Editing a nanobody against Bradyrhizobium ketosteroid isomerase

Target, ketosteroid isomerase from Bradyrhizobium (possibly one domain of it): MAPLPLANTEIVQFFRAWLDTFSGYVREVDYASARPLFHPDVLAFGTHNDVIPGLDQWVSSQWNNVWPKTTDFRFVFDQVTILASPDGTMATVVAPWTSTGYHPDGSSFPRPGRATMVFSKNRDGWLCVHSHMSLNRGVPQASHANRPVKAW

Starting nanobody (VHH): AVQLQASGGGFVQPGGSLRLSCAASGFTFSRYKMGWFRQAPGKEREFVSAITPSGDNTYYADSVKGRFTISRDNSKNTVYLQMNSLRAEDTATYYCAARKIPRTAGEERKDYWGQGTQVTVSS

A model of the two together, with the target as the first chain:
Amino acid sequence: MAPLPLANTEIVQFFRAWLDTFSGYVREVDYASARPLFHPDVLAFGTHNDVIPGLDQWVSSQWNNVWPKTTDFRFVFDQVTILASPDGTMATVVAPWTSTGYHPDGSSFPRPGRATMVFSKNRDGWLCVHSHMSLNRGVPQASHANRPVKAW
Amino acid sequence: AVQLQASGGGFVQPGGSLRLSCAASGFTFSRYKMGWFRQAPGKEREFVSAITPSGDNTYYADSVKGRFTISRDNSKNTVYLQMNSLRAEDTATYYCAARKIPRTAGEERKDYWGQGTQVTVSS
């Protein structure tokens, strides 16, 4: 039985840095900085929606319902696994994450989940082409913080 | 060398209009978010407006929404601020800024600032 196609050290280091950078943009509600990380035709599953075709639709239907309404988004780096195609042009990131959700009365709750993110390499570098986000079992879907989208 | 050259300031009466320009050089303009900031004497520099690298999204401080319009022309490496319905409280030195949008933690986030251009709104 062939082993899992684990990414080499260079690719692992690249995507661990990518995840750290992306999680910072989520915590800042920084859509402008996050958008270039994704293919404009990215396919997404989120915690609020079925298949979302394209980055603009993903921002309007999913990011807007999550990023401003939660805090403390972080990947669990001890549990991140990165797979790569033999030629190094496709990669899959398997990453659990944590965040903080909020009830309507302002009290907080743990909001952990997991991500599968698929990347394709082109001349300009790696772009995320698919993102699948889900909440862990029993985590409330709705969250009620109200943070502004970062202007700068 | 990176340069941001702001121009178009001047004296104007309340209710008037001005158009600021900021010409950029020394970097790949289309990779940068552009912004305008202002500073009146004795006050901290404050955010006025920002525009994404592609120009698709714009942002405004509450105090200028509906009166100011940011735009950019990536073929000319220039960002603009159209200022309408000017008020005395808009009097300030206006600075353009550029911020590189990193794709990874390995790319450096870098901000550049222009020297500014004076806008004076007075009767």
């Amino acid at each position: 039985m062939a082993p899992l196609p684990l990414a080499n050290t260079e690719i692992v280091q690249f995507f661990r840095a990518w995840l750290d950078t992306f999680s910072g943009y989520v915590r800042e509600v920084d859509y402008a900085s996050a958008r270039p990380l994704f293919h404009p035709d990215v396919l997404a599953f989120g915690t609020h929606n079925d298949v979302i075709p394209g980055l603009d639709q993903w921002v309007s239907s999913q990011w807007n319902n999550v990023w401003p309404k939660t805090t403390d988004f972080r990947f669990v780096f001890d549990q991140v696994t990165i797979l790569a195609s033999p030629d190094g042009t496709m990669a899959t990131v398997v990453a659990p994450w944590t965040s903080t959700g909020y009830h309507p009365d302002g009290s907080s709750f743990p909001r952990p989940g997991r991500a599968t993110m698929v990347f394709s390499k082109n001349r300009d570098g790696w772009l995320c082409v698919h993102s699948h986000m889900s909440l862990n079992r029993g985590v409330p879907q709705a969250s009620h913080a109200n943070r502004p989208v970062k202007a700068w | 060398a990176v340069q941001l050259q702001a121009s178009g300031g001047g004296f104007v009466q309340p209710g008037g209009s001005l158009r600021l320009s900021c010409a950029a050089s020394g970097f790949t303009f289309s990779r940068y978010k552009m912004g305008w900031f202002r500073q009146a004497p004795g006050k901290e520099r404050e955010f006025v407006s920002a525009i994404t690298p592609s120009g698709d999204n714009t942002y405004y401080a509450d105090s200028v929404k509906g009166r100011f319009t940011i735009s950019r022309d990536n073929s000319k490496n220039t960002v603009y601020l159209q200022m309408n319905s000017l008020r005395a409280e808009d009097t300030a030195t206006y600075y353009c800024a550029a911020r590189k949008i990193p794709r990874t933690a390995g790319e450096e986030r870098k901000d550049y600032w222009g020297q500014g251009t004076q806008v004076t709104v007075s009767s």

All structures and effects on binding described here were inferred by computation, not observed. Residues are numbered sequentially along each chain, not by an antibody scheme.

The site had two parts. The target's terminal W152 lay among binder K33, F37, F47, A50, A97 and R99, with target A151 against binder F47 and Y59. The binder's CDR3 ran over a helical surface that included target F14, A17, T21, Y25, S33 and L37, while CDR2 touched target A32. Each candidate was made from, and compared with, the best design so far, called the reference. All edits were to the binder.

The first candidate combined A97L, R103F and R109S in CDR3 and ranked far lower. A97 had rested against target W152, R103 against target L37, and R109 had formed a salt bridge with target D30. The edited binder could not be placed reliably. Leucine may have crowded the tryptophan, but no single edit could be blamed.

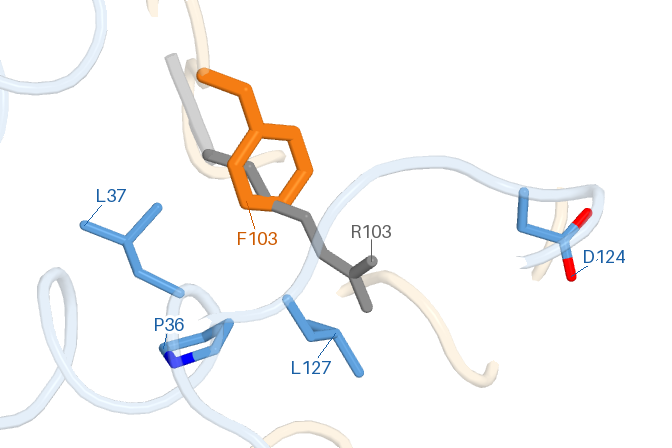
Binder edit R103F near target P36, L37, D124 and L127, with the old side chain gray, the new one orange and target residues blue. Only one of the repeated predictions is pictured each time, with dashes for its possible hydrogen bonds; the text goes by what most predictions agree on, which may be fewer bonds.

Together, M34L in CDR1, G55D in CDR2 and R103K in CDR3 were predicted to boost binding. Where glycine had made no lasting contact, D55 formed a salt bridge with target R35, a plausible but unisolated source of the gain. Position 34 still only grazed target W152, and K103 brushed target P36 and L37. Binder K33 also gained a salt bridge with target D30, and Y59 reached target V149. This became the reference.

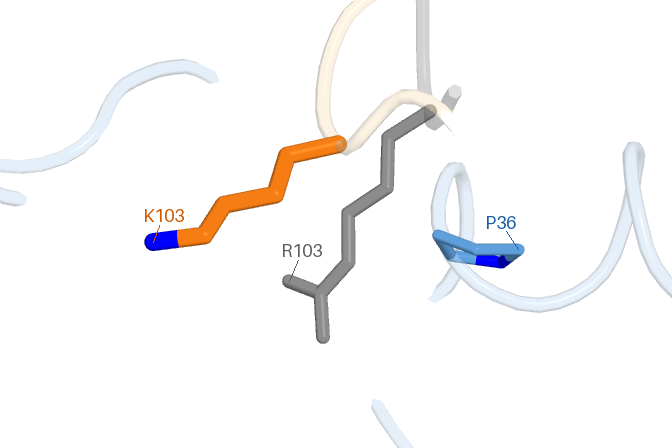
Binder edit R103K beside target P36.

With T52L in CDR2 and A105K and R109L in CDR3, computed binding went down. L52 kept the contact with target A32, and K105 added a salt bridge to target D20 and a backbone hydrogen bond to A17. However, L109 gave up salt bridges to target E28 and D30, binder R99 lost its hydrogen bond to target W152, and Y59 left target V149. The losses apparently outweighed the new charge pair.

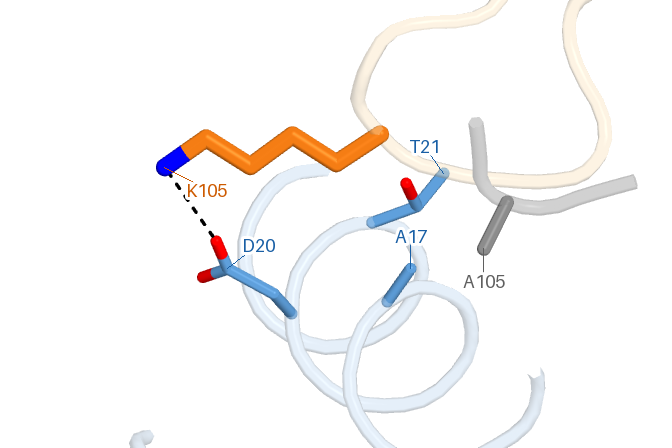
Binder edit A105K with target A17, D20 and T21.

T52R alone made predicted binding much weaker. The CDR2 threonine had sat against target A32, and with arginine no dependable complex emerged. A long, positive side chain may have been too large here, or been repelled by nearby target R35.

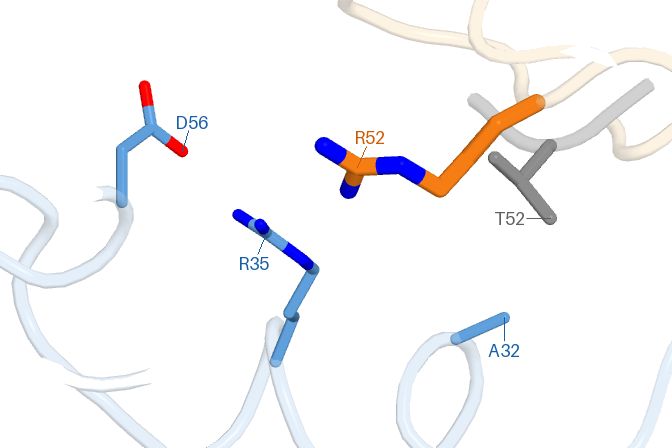
Binder edit T52R near target A32, R35 and D56.

N57F, in CDR2, was expected to hurt. Asparagine had made no consistent contact, whereas phenylalanine lay against target R35. Binder Y59 traded target V149 for A32, and T104 picked up target A17. These contacts did not readily explain the decline.

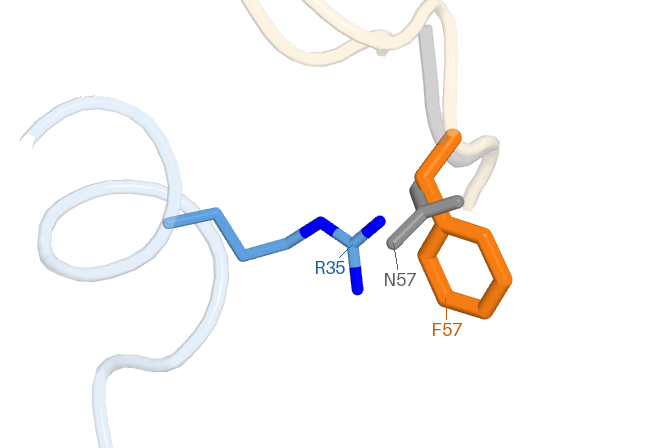
Binder edit N57F beside target R35.

A candidate carrying G35I, D55S and I101M, one edit in each CDR, ranked far lower. G35 had been at the edge of target W152, D55 had paired with target R35, and I101 had touched target S33 and P36. No trustworthy placement remained. Crowding by either new hydrophobic side chain, or loss of the salt bridge, could have contributed.

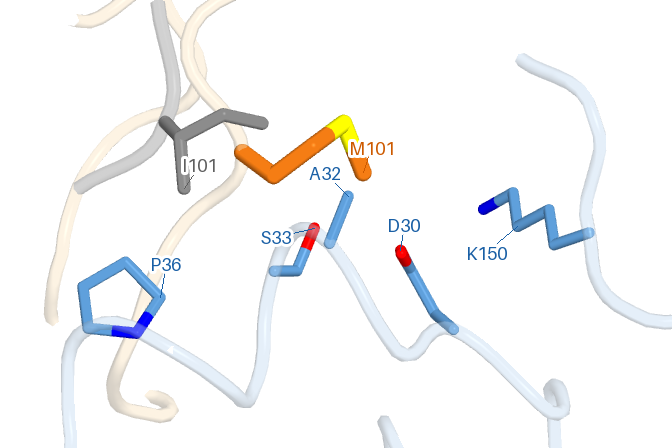
Binder edit I101M among target D30, A32, S33, P36 and K150.

R109Q in CDR3 left predicted binding about the same. Arginine had bridged to target E28 and D30 but also sat near the positive target K150, while glutamine made no persistent contact. Attraction and repulsion may have roughly cancelled, making the salt bridges worth less than they looked. The reference kept R109.

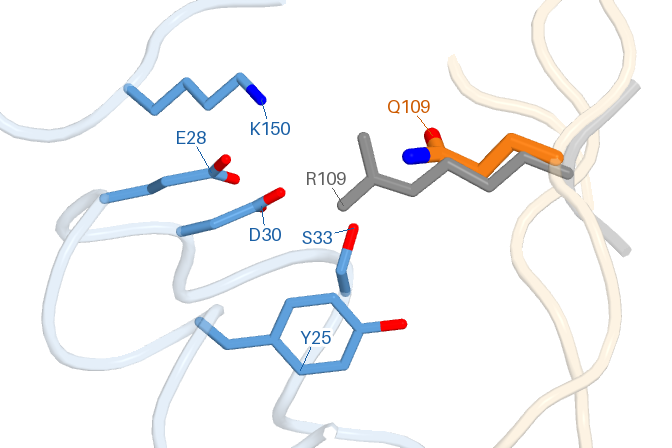
Binder edit R109Q with target Y25, E28, D30, S33 and K150.

Computed binding went down sharply with D55G, A105G and R109E. The edits removed the CDR2 salt bridge to target R35, added flexibility where the CDR3 backbone had bonded to target T21, and put an acid where arginine had faced target E28 and D30. The complex could not be modelled with confidence. Since glutamine had been tolerated at 109, charge reversal was a likelier problem there than loss of arginine.

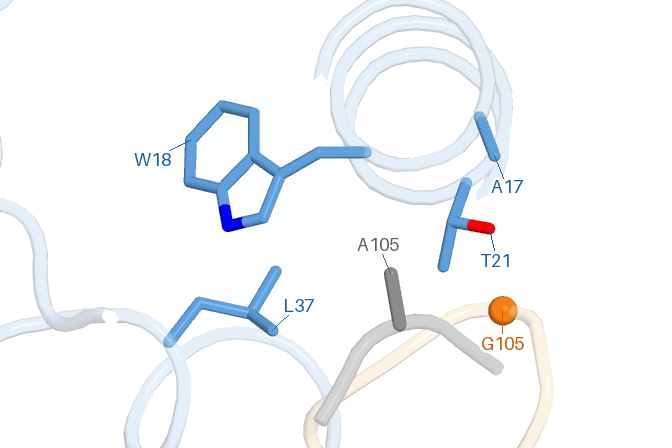
Binder edit A105G near target A17, W18, T21 and L37.

The combination of K33L, N57F and A105G was expected to help. In CDR1, L33 gave up lysine's salt bridge to target D30 but touched target A32 as well as W152, both suitable neighbors for a nonpolar side chain. F57 lay on target R35 and D56, and G105 kept the backbone bond to target T21. Binder P53 gained target P36, Y59 exchanged target V149 for A32, and D55 stopped packing against target R35, though their salt bridge remained. N57F alone had ranked lower, so the gain presumably came from the other edits or the combination. All three entered the reference.

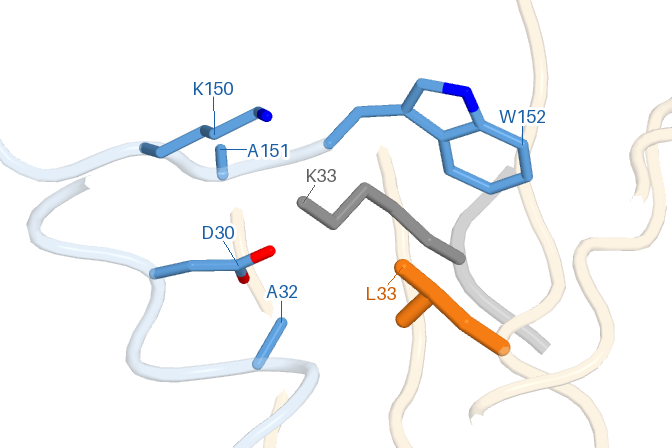
Binder edit K33L with target D30, A32, K150, A151 and W152.

T52V and S54P in CDR2, with T104R in CDR3, were predicted to diminish binding greatly. Position 52 shifted from target A32 to P36, which P54 only skimmed, as serine had. R104 kept target F14 and T21 and added A17, while binder Y59 lost target A151. Such modest changes did not account for so large a drop, although proline may have strained CDR2.

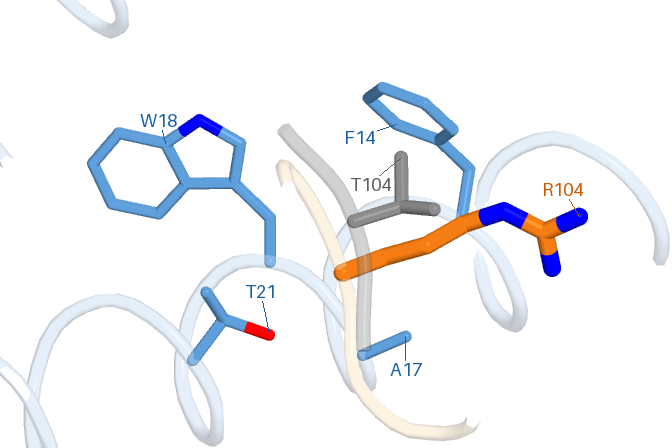
Binder edit T104R near target F14, A17, W18 and T21.

Predicted binding was far weaker with I101F alone. The CDR3 isoleucine had fitted against target Y25 and S33, and with phenylalanine the binder found no convincing position. The space between these helices was probably too tight for a rigid ring.

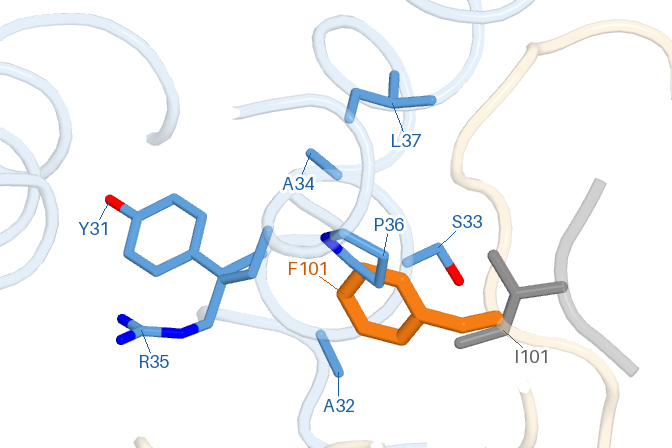
Binder edit I101F beside target residues Y31 through L37.

With E107H in CDR3, computed binding went up. Glutamate had made no stable contact, but histidine lay against target G24 and Y25 and hydrogen-bonded to target E28. Nearby, binder T104 gained target A17 and W18, and the G106 backbone bonded to target T21. Replacing a negative charge near an acidic patch with a ring able to donate a hydrogen bond likely let the loop settle onto the helix. The edit was carried forward.

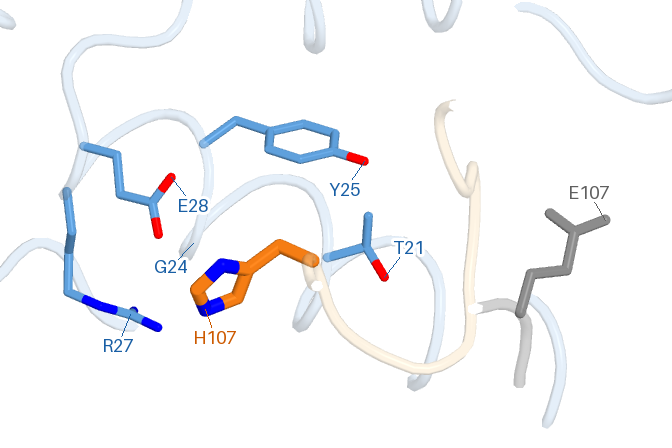
Binder edit E107H with target T21, G24, Y25, R27 and E28.

I101F was then tried on this new reference and ranked far lower. Isoleucine had still been in contact with target Y25 and S33, and its replacement again left no reliable complex. H107 evidently did not make the ring easier to accommodate.

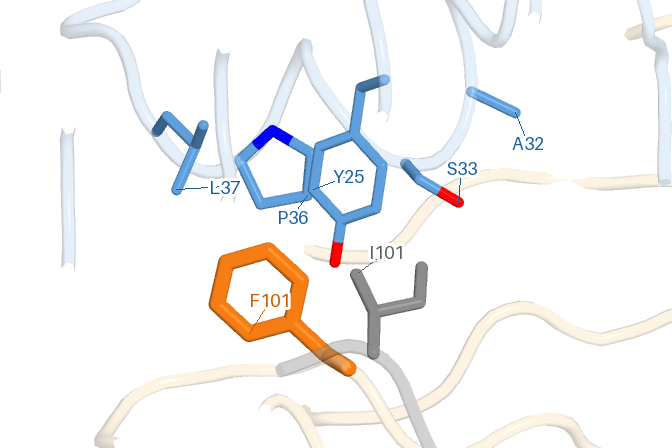
Binder edit I101F among target Y25, A32, S33, P36 and L37.

L34M, D55G and I101E together were expected to hurt badly. L34 had only brushed target W152, but D55 had paired with target R35, despite the like charge of nearby target D56, and I101 had nestled against target Y25 and S33. The candidate's placement was uncertain. Burying a charge at 101 and losing the salt bridge were both plausible costs.

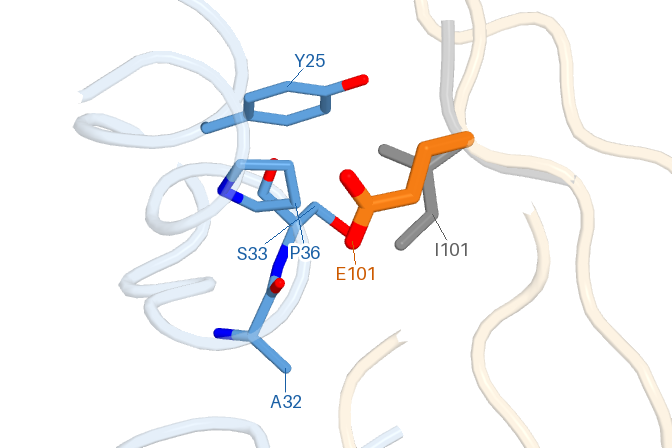
Binder edit I101E near target Y25, A32, S33 and P36.

The candidate with S54V in CDR2 ranked about level with the reference. Valine made fuller contact with target P36 than serine had, but binder K103 lost its hydrogen bond to that proline's backbone, perhaps an even trade. S54 stayed.

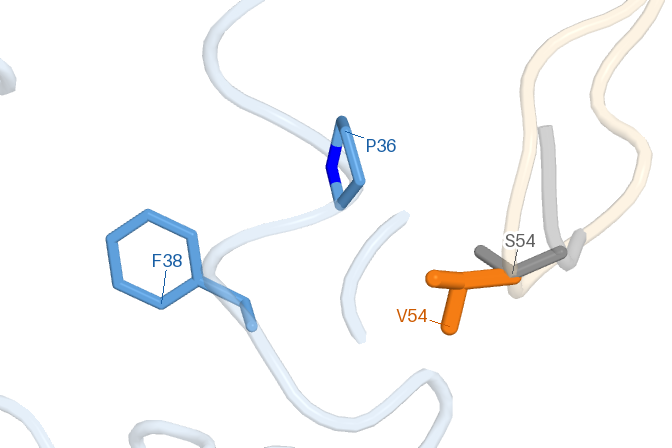
Binder edit S54V beside target P36 and F38.

R31N in CDR1, with R99N and D111T in CDR3, made predicted binding much weaker. R31 had scarcely reached target D124, whereas R99 and D111 had both lain against target W152, with D111 also hydrogen-bonding to it. No credible complex was found. Disturbing the tryptophan's pocket seemed the likeliest cause, though the edits were not separated.

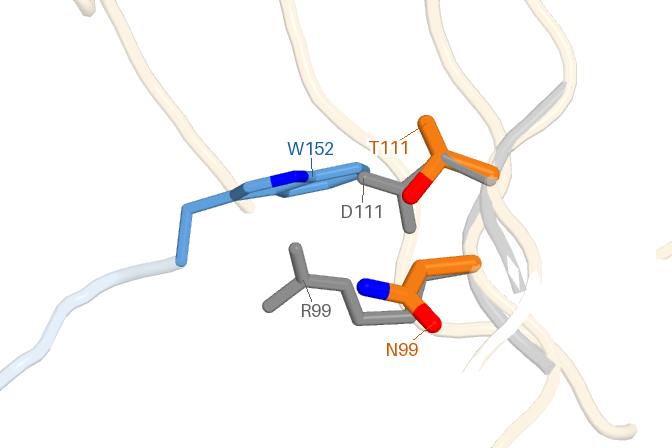
Binder edits R99N and D111T around target W152.

The CDR3 edits I101V, P102L and H107E were predicted to diminish binding. V101 touched target S33 and P36 and took over P102's backbone bond to target Y25, while L102 reached target F14, W18, T21 and L37. E107 lost histidine's contacts, binder K103 lost its bond to target P36 and its contact with L37, and T52 moved from target A32 to R35. Undoing the favorable E107H may have outweighed the added nonpolar packing.

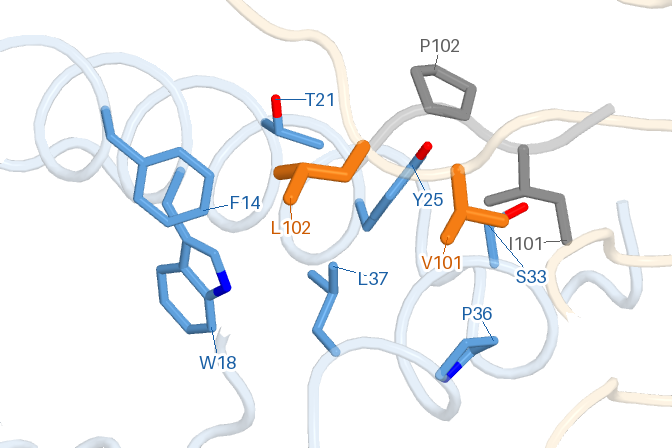
Binder edits I101V and P102L with target F14, W18, T21, Y25, S33, P36 and L37.

The best design overall was the reference established by E107H. It carried K33L, M34L, G55D, N57F, R103K, A105G and E107H, ranked far higher than the start, and had a confidently predicted interface.

Final nanobody: AVQLQASGGGFVQPGGSLRLSCAASGFTFSRYLLGWFRQAPGKEREFVSAITPSDDFTYYADSVKGRFTISRDNSKNTVYLQMNSLRAEDTATYYCAARKIPKTGGHERKDYWGQGTQVTVSS

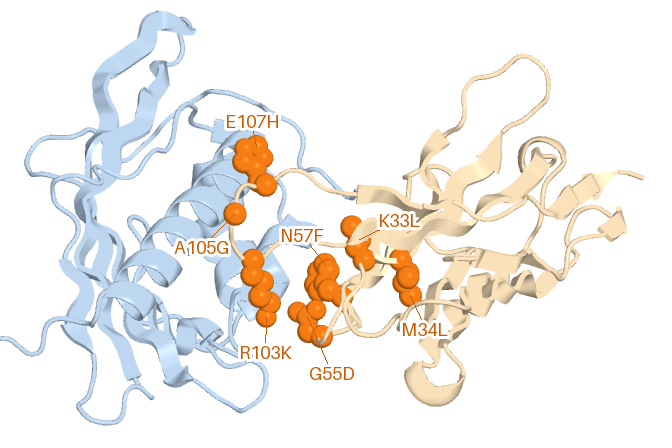
The whole final complex, with the target pale blue, the binder pale orange and side chains that differ from the start as orange spheres.

The predictions favored a binder that enclosed target W152 with nonpolar and aromatic side chains at L33, F37 and F47, small ones at A50 and A97, and R99 and D111 completing the pocket, with Y59 on neighboring target A151. Along the helices they favored isoleucine at binder 101, a backbone at 102, 105 and 106 able to bond to target Y25 and T21, and histidine over glutamate at 107, the only gain traced to a single edit. In CDR2 they favored a compact threonine at 52 against target A32 and an acid at 55 facing target R35, although D55 was never tested alone. Binder positions 54 and 109 tolerated valine and glutamine respectively.

The predictions argued most clearly against phenylalanine at binder 101 and arginine at 52. Less certainly, because those edits came in groups, they also disfavored acids at 101 or 109 and crowding or stripping the pocket for target W152. Added contacts alone were a poor guide to stronger predicted binding.